Client: The target is a hemerythrin domain-containing protein from Streptomycetaceae.

Target sequence: MPASSPIDLIDTLTEQHERIRELLAEVESTDDAARQDALDELGDLLVLHETGEGYLTAPDAGSSSAEAADLARRLTALDAAGPDFAAGFARFAADVRAHAEREEREEFPAARAAHSPDELHEMGNRLLKAERGTLSG

Starting nanobody, numbered sequentially: QVQLVESGGGLVQAGGSLRLSCTASGRGLSFSDMAWFRQAPGKEREFLATVFTYVPYTYYMDSVKGRFTISRDKGKNTVYLQMDSLKPEDTAVYYCTATLIRDPGPVYWGQGTQVTVSS

The two are predicted to dock like this:
Amino acid sequence: MPASSPIDLIDTLTEQHERIRELLAEVESTDDAARQDALDELGDLLVLHETGEGYLTAPDAGSSSAEAADLARRLTALDAAGPDFAAGFARFAADVRAHAEREEREEFPAARAAHSPDELHEMGNRLLKAERGTLSG
Amino acid sequence: QVQLVESGGGLVQAGGSLRLSCTASGRGLSFSDMAWFRQAPGKEREFLATVFTYVPYTYYMDSVKGRFTISRDKGKNTVYLQMDSLKPEDTAVYYCTATLIRDPGPVYWGQGTQVTVSS
Repeated sequence: MPASSPIDLIDTLTEQHERIRELLAEVESTDDAARQDALDELGDLLVLHETGEGYLTAPDAGSSSAEAADLARRLTALDAAGPDFAAGFARFAADVRAHAEREEREEFPAARAAHSPDELHEMGNRLLKAERGTLSG
Repeated sequence: QVQLVESGGGLVQAGGSLRLSCTASGRGLSFSDMAWFRQAPGKEREFLATVFTYVPYTYYMDSVKGRFTISRDKGKNTVYLQMDSLKPEDTAVYYCTATLIRDPGPVYWGQGTQVTVSS
């Protein structure tokens, strides 16, 4: 399982989609303290994920980068203690899943055509540093 | 707060194997990485290996590369160190660590587990 070097950005973002789907399902299936832990992790991961998506786009970025930023903000606006949380989260989760599916079907293949393997690996390294800053040790 | 508990240490013959585990408990367990260190008597603490959570990356120091394998369970709360081809110089107290995502300040440490490799 362990890699001796970072994988490219697209593979990284794709694996993050798998974890995002798991967290969405966990929030949908529980209403106790485990739900809040899943929500906290989902929020952290979405911010990191949005950062990585931003590396793929020009400064006037397509709808994908702006959509990811909007999704991250929408999560923070949901009130987990509020009476409408389940319905609000269900709409949010559907939008996150649709966004991930579009990226995997259309935008990630296009990004691979637009970037060299070396560029995608450098972007993966950049995201690794963003996750914790510089590796020290 | 986060607490880390190591297990799996003990006495083993040279050439043998041990598997260490470390389980995180508490709330807010969004870690960027979990890692293993060791400290032999009279020596400074030595970093061994780390596994990252969200960018899928592992890293090993040359001294253990090929003999030790770091891995993590699907739930991200438990990290393992599989140690094969053990040598007497691997004798040390082994510590696991965990670092919170987007908060590089706190690094949590376990209490340590003793590994003793006899010749």

Consultant: All structures and binding outcomes here are computed predictions, not measurements.

Client: Might the D33E+Y54H+R102L variant be expected to bind the target more poorly?

Consultant: Yes, far poorer binding is expected. In the starting binder, D33 in CDR1 forms a salt bridge with target R132, Y54 in CDR2 hydrogen-bonds to target Q16, E41 and E131, and R102 in CDR3 rests against target V47. The variant has no reliable docking position, and no single replacement can be blamed.

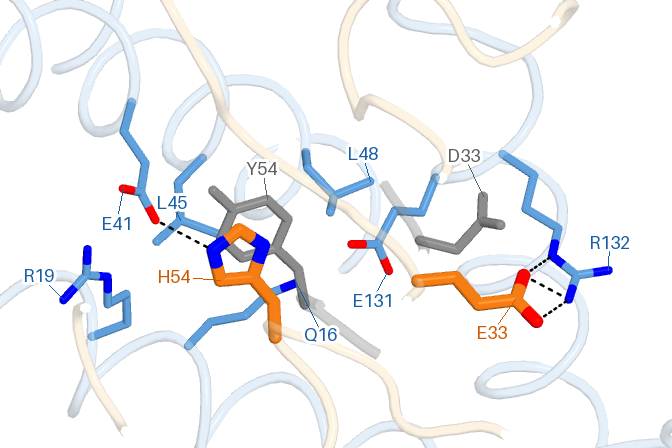
Y54H and D33E with target Q16, E41, E131 and R132, showing old side chains in gray, new ones in orange and target residues in blue. Only one of the repeated predictions is pictured each time, with dashes for its possible hydrogen bonds; the discussion ignores those that don't recur across predictions.

Client: Does I101L make this binder stickier to the target?

Consultant: No, about equally sticky in the prediction. This CDR3 position keeps touching target D44 and E131 and trades L48 for L135, while binder S32 loses target R132. The two similar hydrophobic side chains seem interchangeable, and the starting design remains the parent sequence.

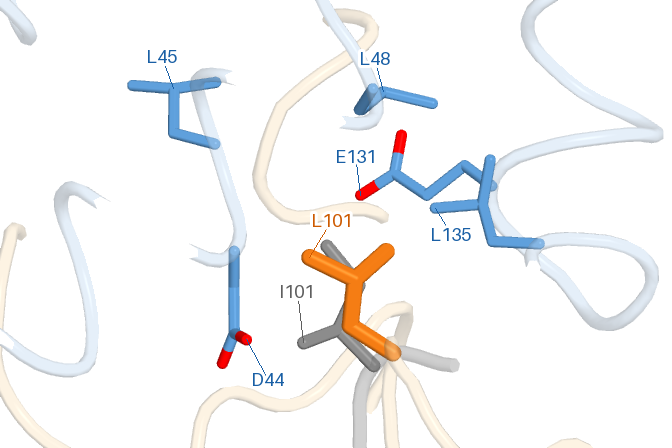
I101L with target D44, L48, E131 and L135.

Client: What's G28N+T53V+I101L likely to do to binding?

Consultant: Likely enhance it, so this becomes the parent sequence. N28 in CDR1 grazes target D40 as well as D37, V53 in CDR2 skims target E131 as threonine did, and L101 lies against target D44 and E131. Binder F52 loses target R132. These contacts hardly explain the gain, though I101L's neutrality alone points toward the other replacements or the combination.

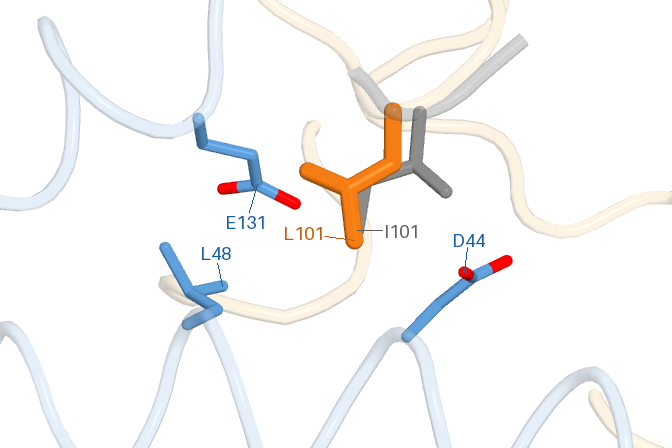
I101L with target D44, L48 and E131.

Client: Pick the right word for the D33E+F52V variant's binding: stronger or weaker?

Consultant: Stronger, as modelled, and both replacements carry forward. In the current parent sequence, D33 hydrogen-bonds to target T134, and F52 in CDR2 touches target L128, G133 and L135. The binder now shifts: E33 forms a salt bridge with target R132, and V52 nestles against target L128, E131 and R132. A longer acid and a smaller hydrophobic group may suit this helix end, but their contributions can't be separated.

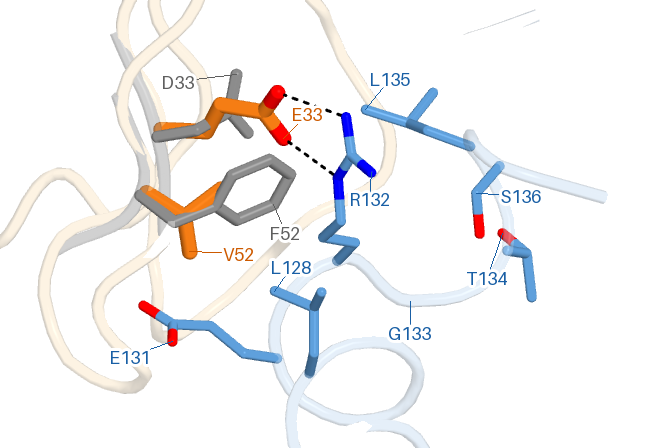
F52V and D33E with target L128, E131, R132 and T134.

Client: I'd welcome your opinion on whether V55F+G105L pushes the affinity of the binder up or down.

Consultant: Down, sharply, in the prediction. V55 in CDR2 sits against target T12, L127 and L128. Phenylalanine adds target I7 and L48, but binder positions 54 and 55 both lose their backbone hydrogen bonds to target E131. In CDR3, L105 gives up glycine's faint contact with target L135. The bulky ring may dislodge CDR2, although G105L could also contribute.

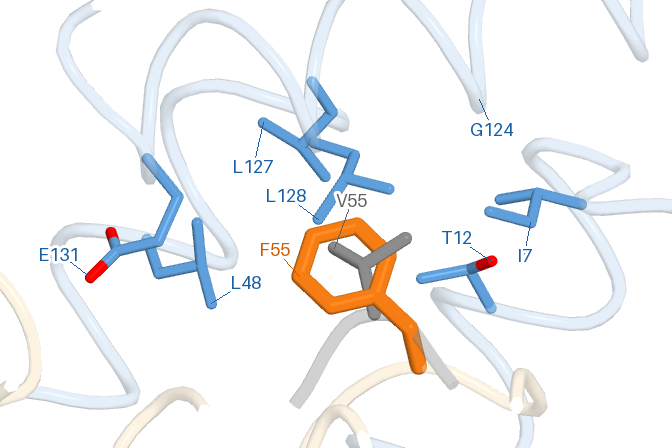
V55F with target I7, T12, L48, L127, L128 and E131.

Client: Is it true that P106V would leave binding to the target unaffected?

Consultant: No, predicted binding rises, and P106V joins the parent sequence. Neither residue at this CDR3 position touches the target consistently. Elsewhere, binder N28 settles against target D40, binder S30 hydrogen-bonds to target D44, and binder P104 meets target R132. Removing proline's backbone constraint may let the loops seat better.

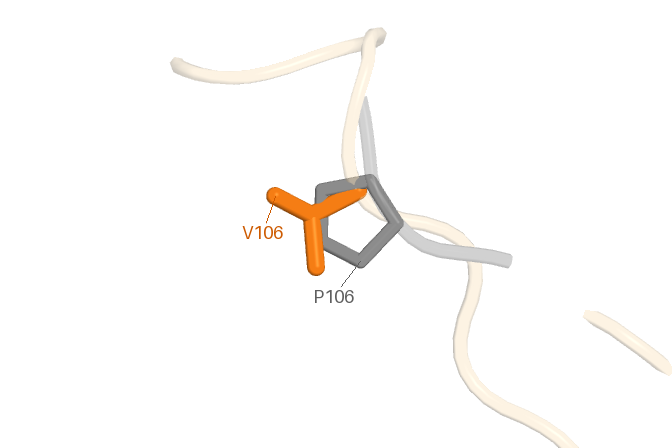
P106V, with no target residue near enough to draw.

Client: Might the Y54K variant be expected to bind the target more poorly?

Consultant: Yes, much poorer binding is expected. Binder Y54 lies against target E41, L45 and E131, with a side-chain hydrogen bond to E41. With lysine, no dependable binding arrangement emerges. A positive charge looks attractive near those acids, but apparently can't substitute for the ring and hydroxyl.

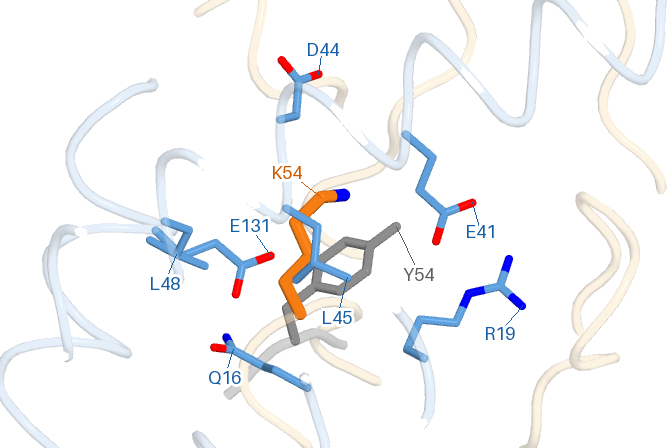
Y54K with target Q16, E41, L45 and E131.

Client: Does V53N+Y54K make this binder stickier to the target?

Consultant: No, far less sticky, as computed. N53 only brushes target E41 and E131. K54 keeps the backbone hydrogen bonds to target Q16 and E131 but lacks tyrosine's bond to E41, and the binder's N28 and P104 contacts disappear. Given lysine's result alone, it is the likelier cause.

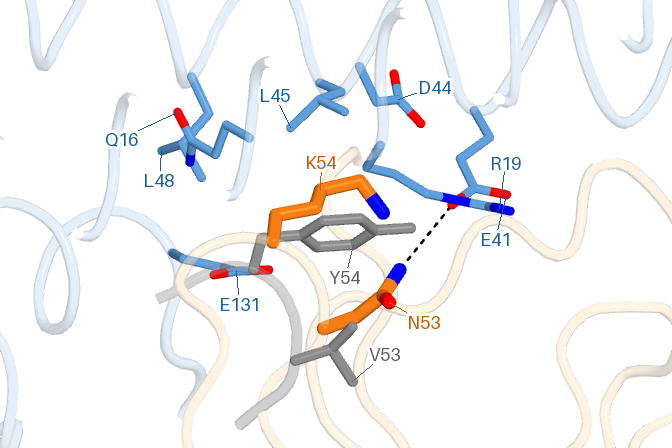
Y54K and V53N with target Q16, E41, L45 and E131.

Client: What's R27V+Y57F likely to do to binding?

Consultant: Likely diminish it greatly. R27 in CDR1 grazes target A33 and D37, whereas valine makes no lasting contact. Y57 in CDR2 leans on target L128 and R132, but the binder shifts and phenylalanine merely skims target S4 and S5. The missing hydroxyl may matter, though this pair doesn't isolate it.

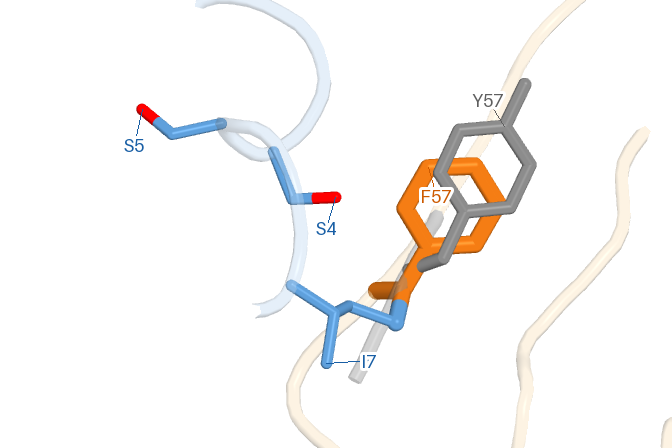
Y57F with target S4, S5 and I7, the old binder overlaid on the new pose.

Client: Pick the right word for the Y57I variant's binding: stronger or weaker?

Consultant: Weaker, by prediction. Isoleucine keeps target L128 and picks up A3, S4 and P6, but loses R132, while binder L101 loses target E131. Hydrophobicity alone seems insufficient here, perhaps because tyrosine's long polar ring suits the arginine better.

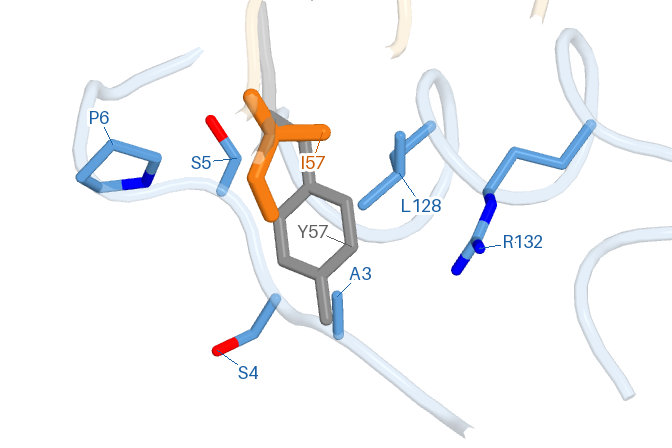
Y57I with target A3, S4, P6, L128 and R132.

Client: I'd welcome your opinion on whether Y54K+Y57W pushes the affinity of the binder up or down.

Consultant: Far down, the prediction says. W57 retains target L128 and R132 and adds a hydrogen bond to the backbone of target S4, but K54 again lacks the bond to target E41. Tryptophan doesn't rescue the lysine, and its own effect remains unknown.

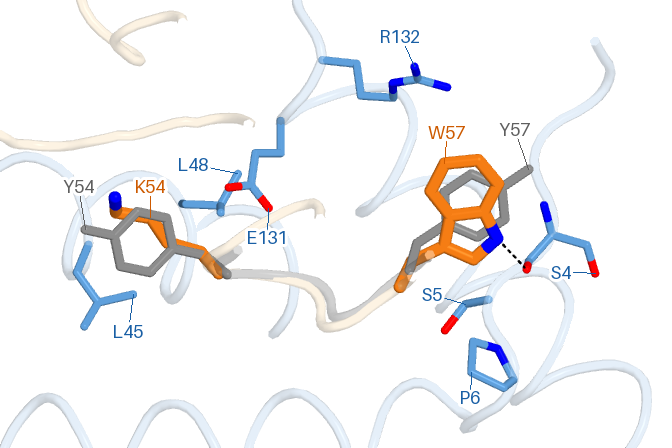
Y54K and Y57W with target S4, L45, E131 and R132.

Client: Is it true that S32Q+Y57E would leave binding to the target unaffected?

Consultant: No, modelled binding drops steeply. S32 in CDR1 hydrogen-bonds to target E131; glutamine bonds to that residue's backbone and also touches R132. E57 keeps only target L128, forming no salt bridge with R132, and binder P104 loses R132 too. Losing the ring may hurt again, but S32Q could share the blame.

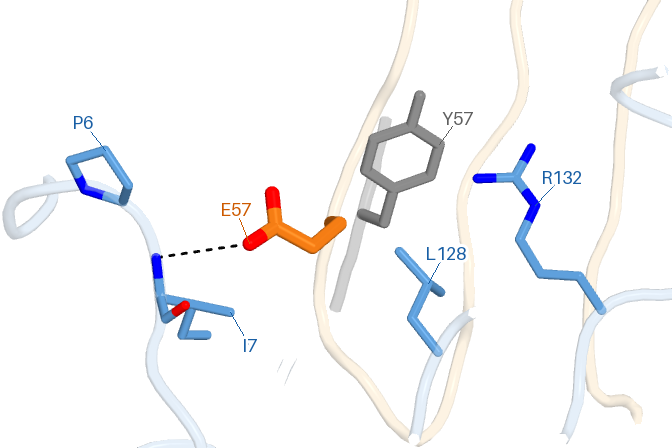
Y57E with target P6, L128 and R132.

Client: Might the P56I variant be expected to bind the target more poorly?

Consultant: Yes, poorer binding is expected. P56 in CDR2 rests on target I7, whereas isoleucine only grazes I7 and E15. Binder N28 also loses target D40, and binder S30 its hydrogen bond to target D44. Proline's rigidity may hold the loop in a useful shape.

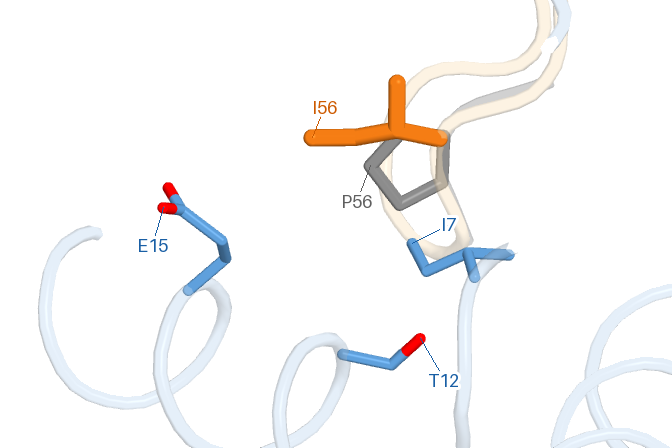
P56I with target I7, T12 and E15.

Client: Does N28G+P56N make this binder stickier to the target?

Consultant: No, it is predicted to be less sticky. G28 exchanges contact with target D40 for a backbone hydrogen bond to D37, and N56 exchanges target I7 for a hydrogen bond to E15. The new bonds apparently don't repay the lost packing or rigidity, though either replacement could be responsible.

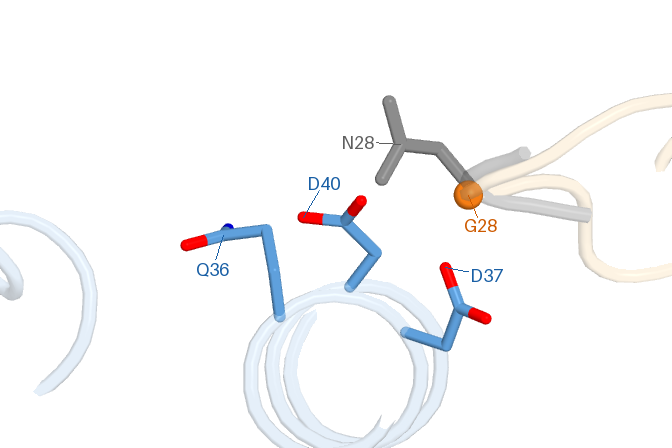
N28G with target Q36, D37 and D40.

Client: What's R27Q likely to do to binding?

Consultant: Likely nothing, so the parent sequence stands. Glutamine loses arginine's glancing contacts with target A33 and D37 at no evident cost. That hints that Y57F drove the R27V+Y57F decline, although valine could behave differently from glutamine.

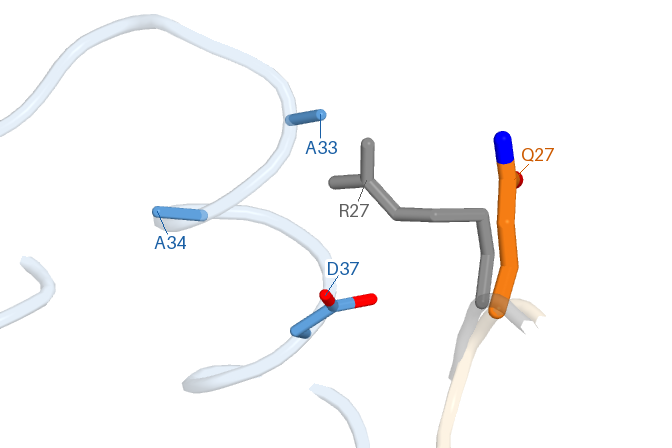
R27Q with target A33, A34 and D37.

Client: Pick the right word for the Y54W variant's binding: stronger or weaker?

Consultant: Much weaker, as modelled. Tryptophan keeps the backbone hydrogen bonds and adds contact with target R19 and L48, yet loses the hydrogen bond to E41. Lysine lacks that bond too, which suggests tyrosine's hydroxyl and fit matter more than extra surface.

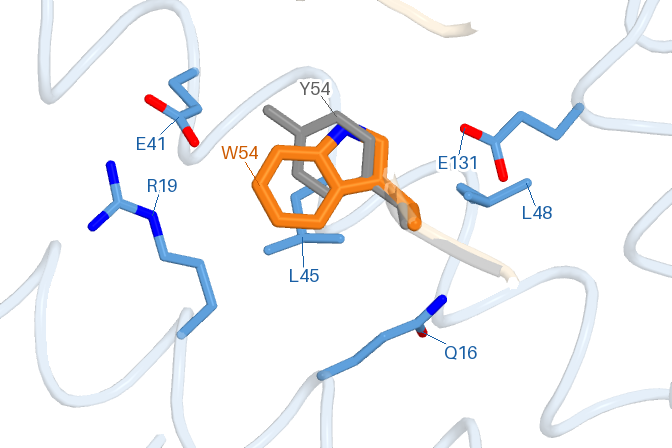
Y54W with target Q16, R19, E41, L45, L48 and E131.

Client: Which design comes out best overall?

Consultant: The one carrying G28N+D33E+F52V+T53V+I101L+P106V, predicted to bind far better than the starting nanobody, with a confidently modelled interface.

Final sequence: QVQLVESGGGLVQAGGSLRLSCTASGRNLSFSEMAWFRQAPGKEREFLATVVVYVPYTYYMDSVKGRFTISRDKGKNTVYLQMDSLKPEDTAVYYCTATLLRDPGVVYWGQGTQVTVSS

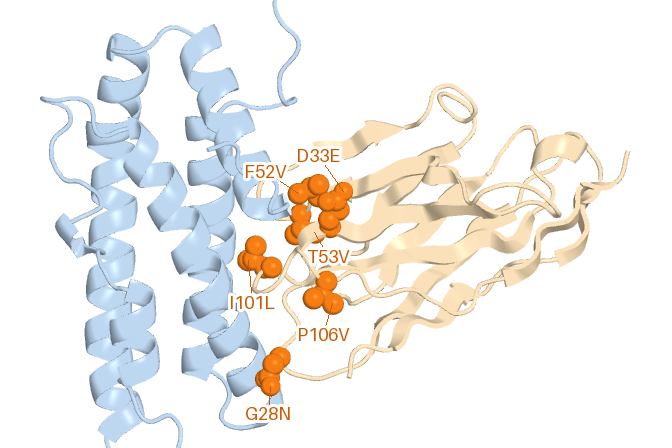
The final complex, with the target pale blue, the binder pale orange and side chains differing from the start as orange spheres.

Client: So what does this target want from a binder?

Consultant: The predictions favor an interface centered on CDR2: tyrosine at 54 bonding to target E41, compact valines at 52 and 55 against target L128, proline at 56 on target I7, and tyrosine at 57 across target L128 and R132. CDR2's backbone should keep its hydrogen bonds to target Q16 and E131.

Around that, they favor small polar S30 and S32 bonding to target D44 and E131, and salt bridges from binder E33, K74 and R102 to target R132, E22 and D44, respectively. Position 101 accepts leucine or isoleucine, 106 prefers valine to proline, and 27 tolerates glutamine. Support for N28, E33, V52 and V53 comes only from combined replacements.

They disfavor lysine or tryptophan at 54, isoleucine at 56 or 57, and possibly extra bulk at 55, even where these add new contacts.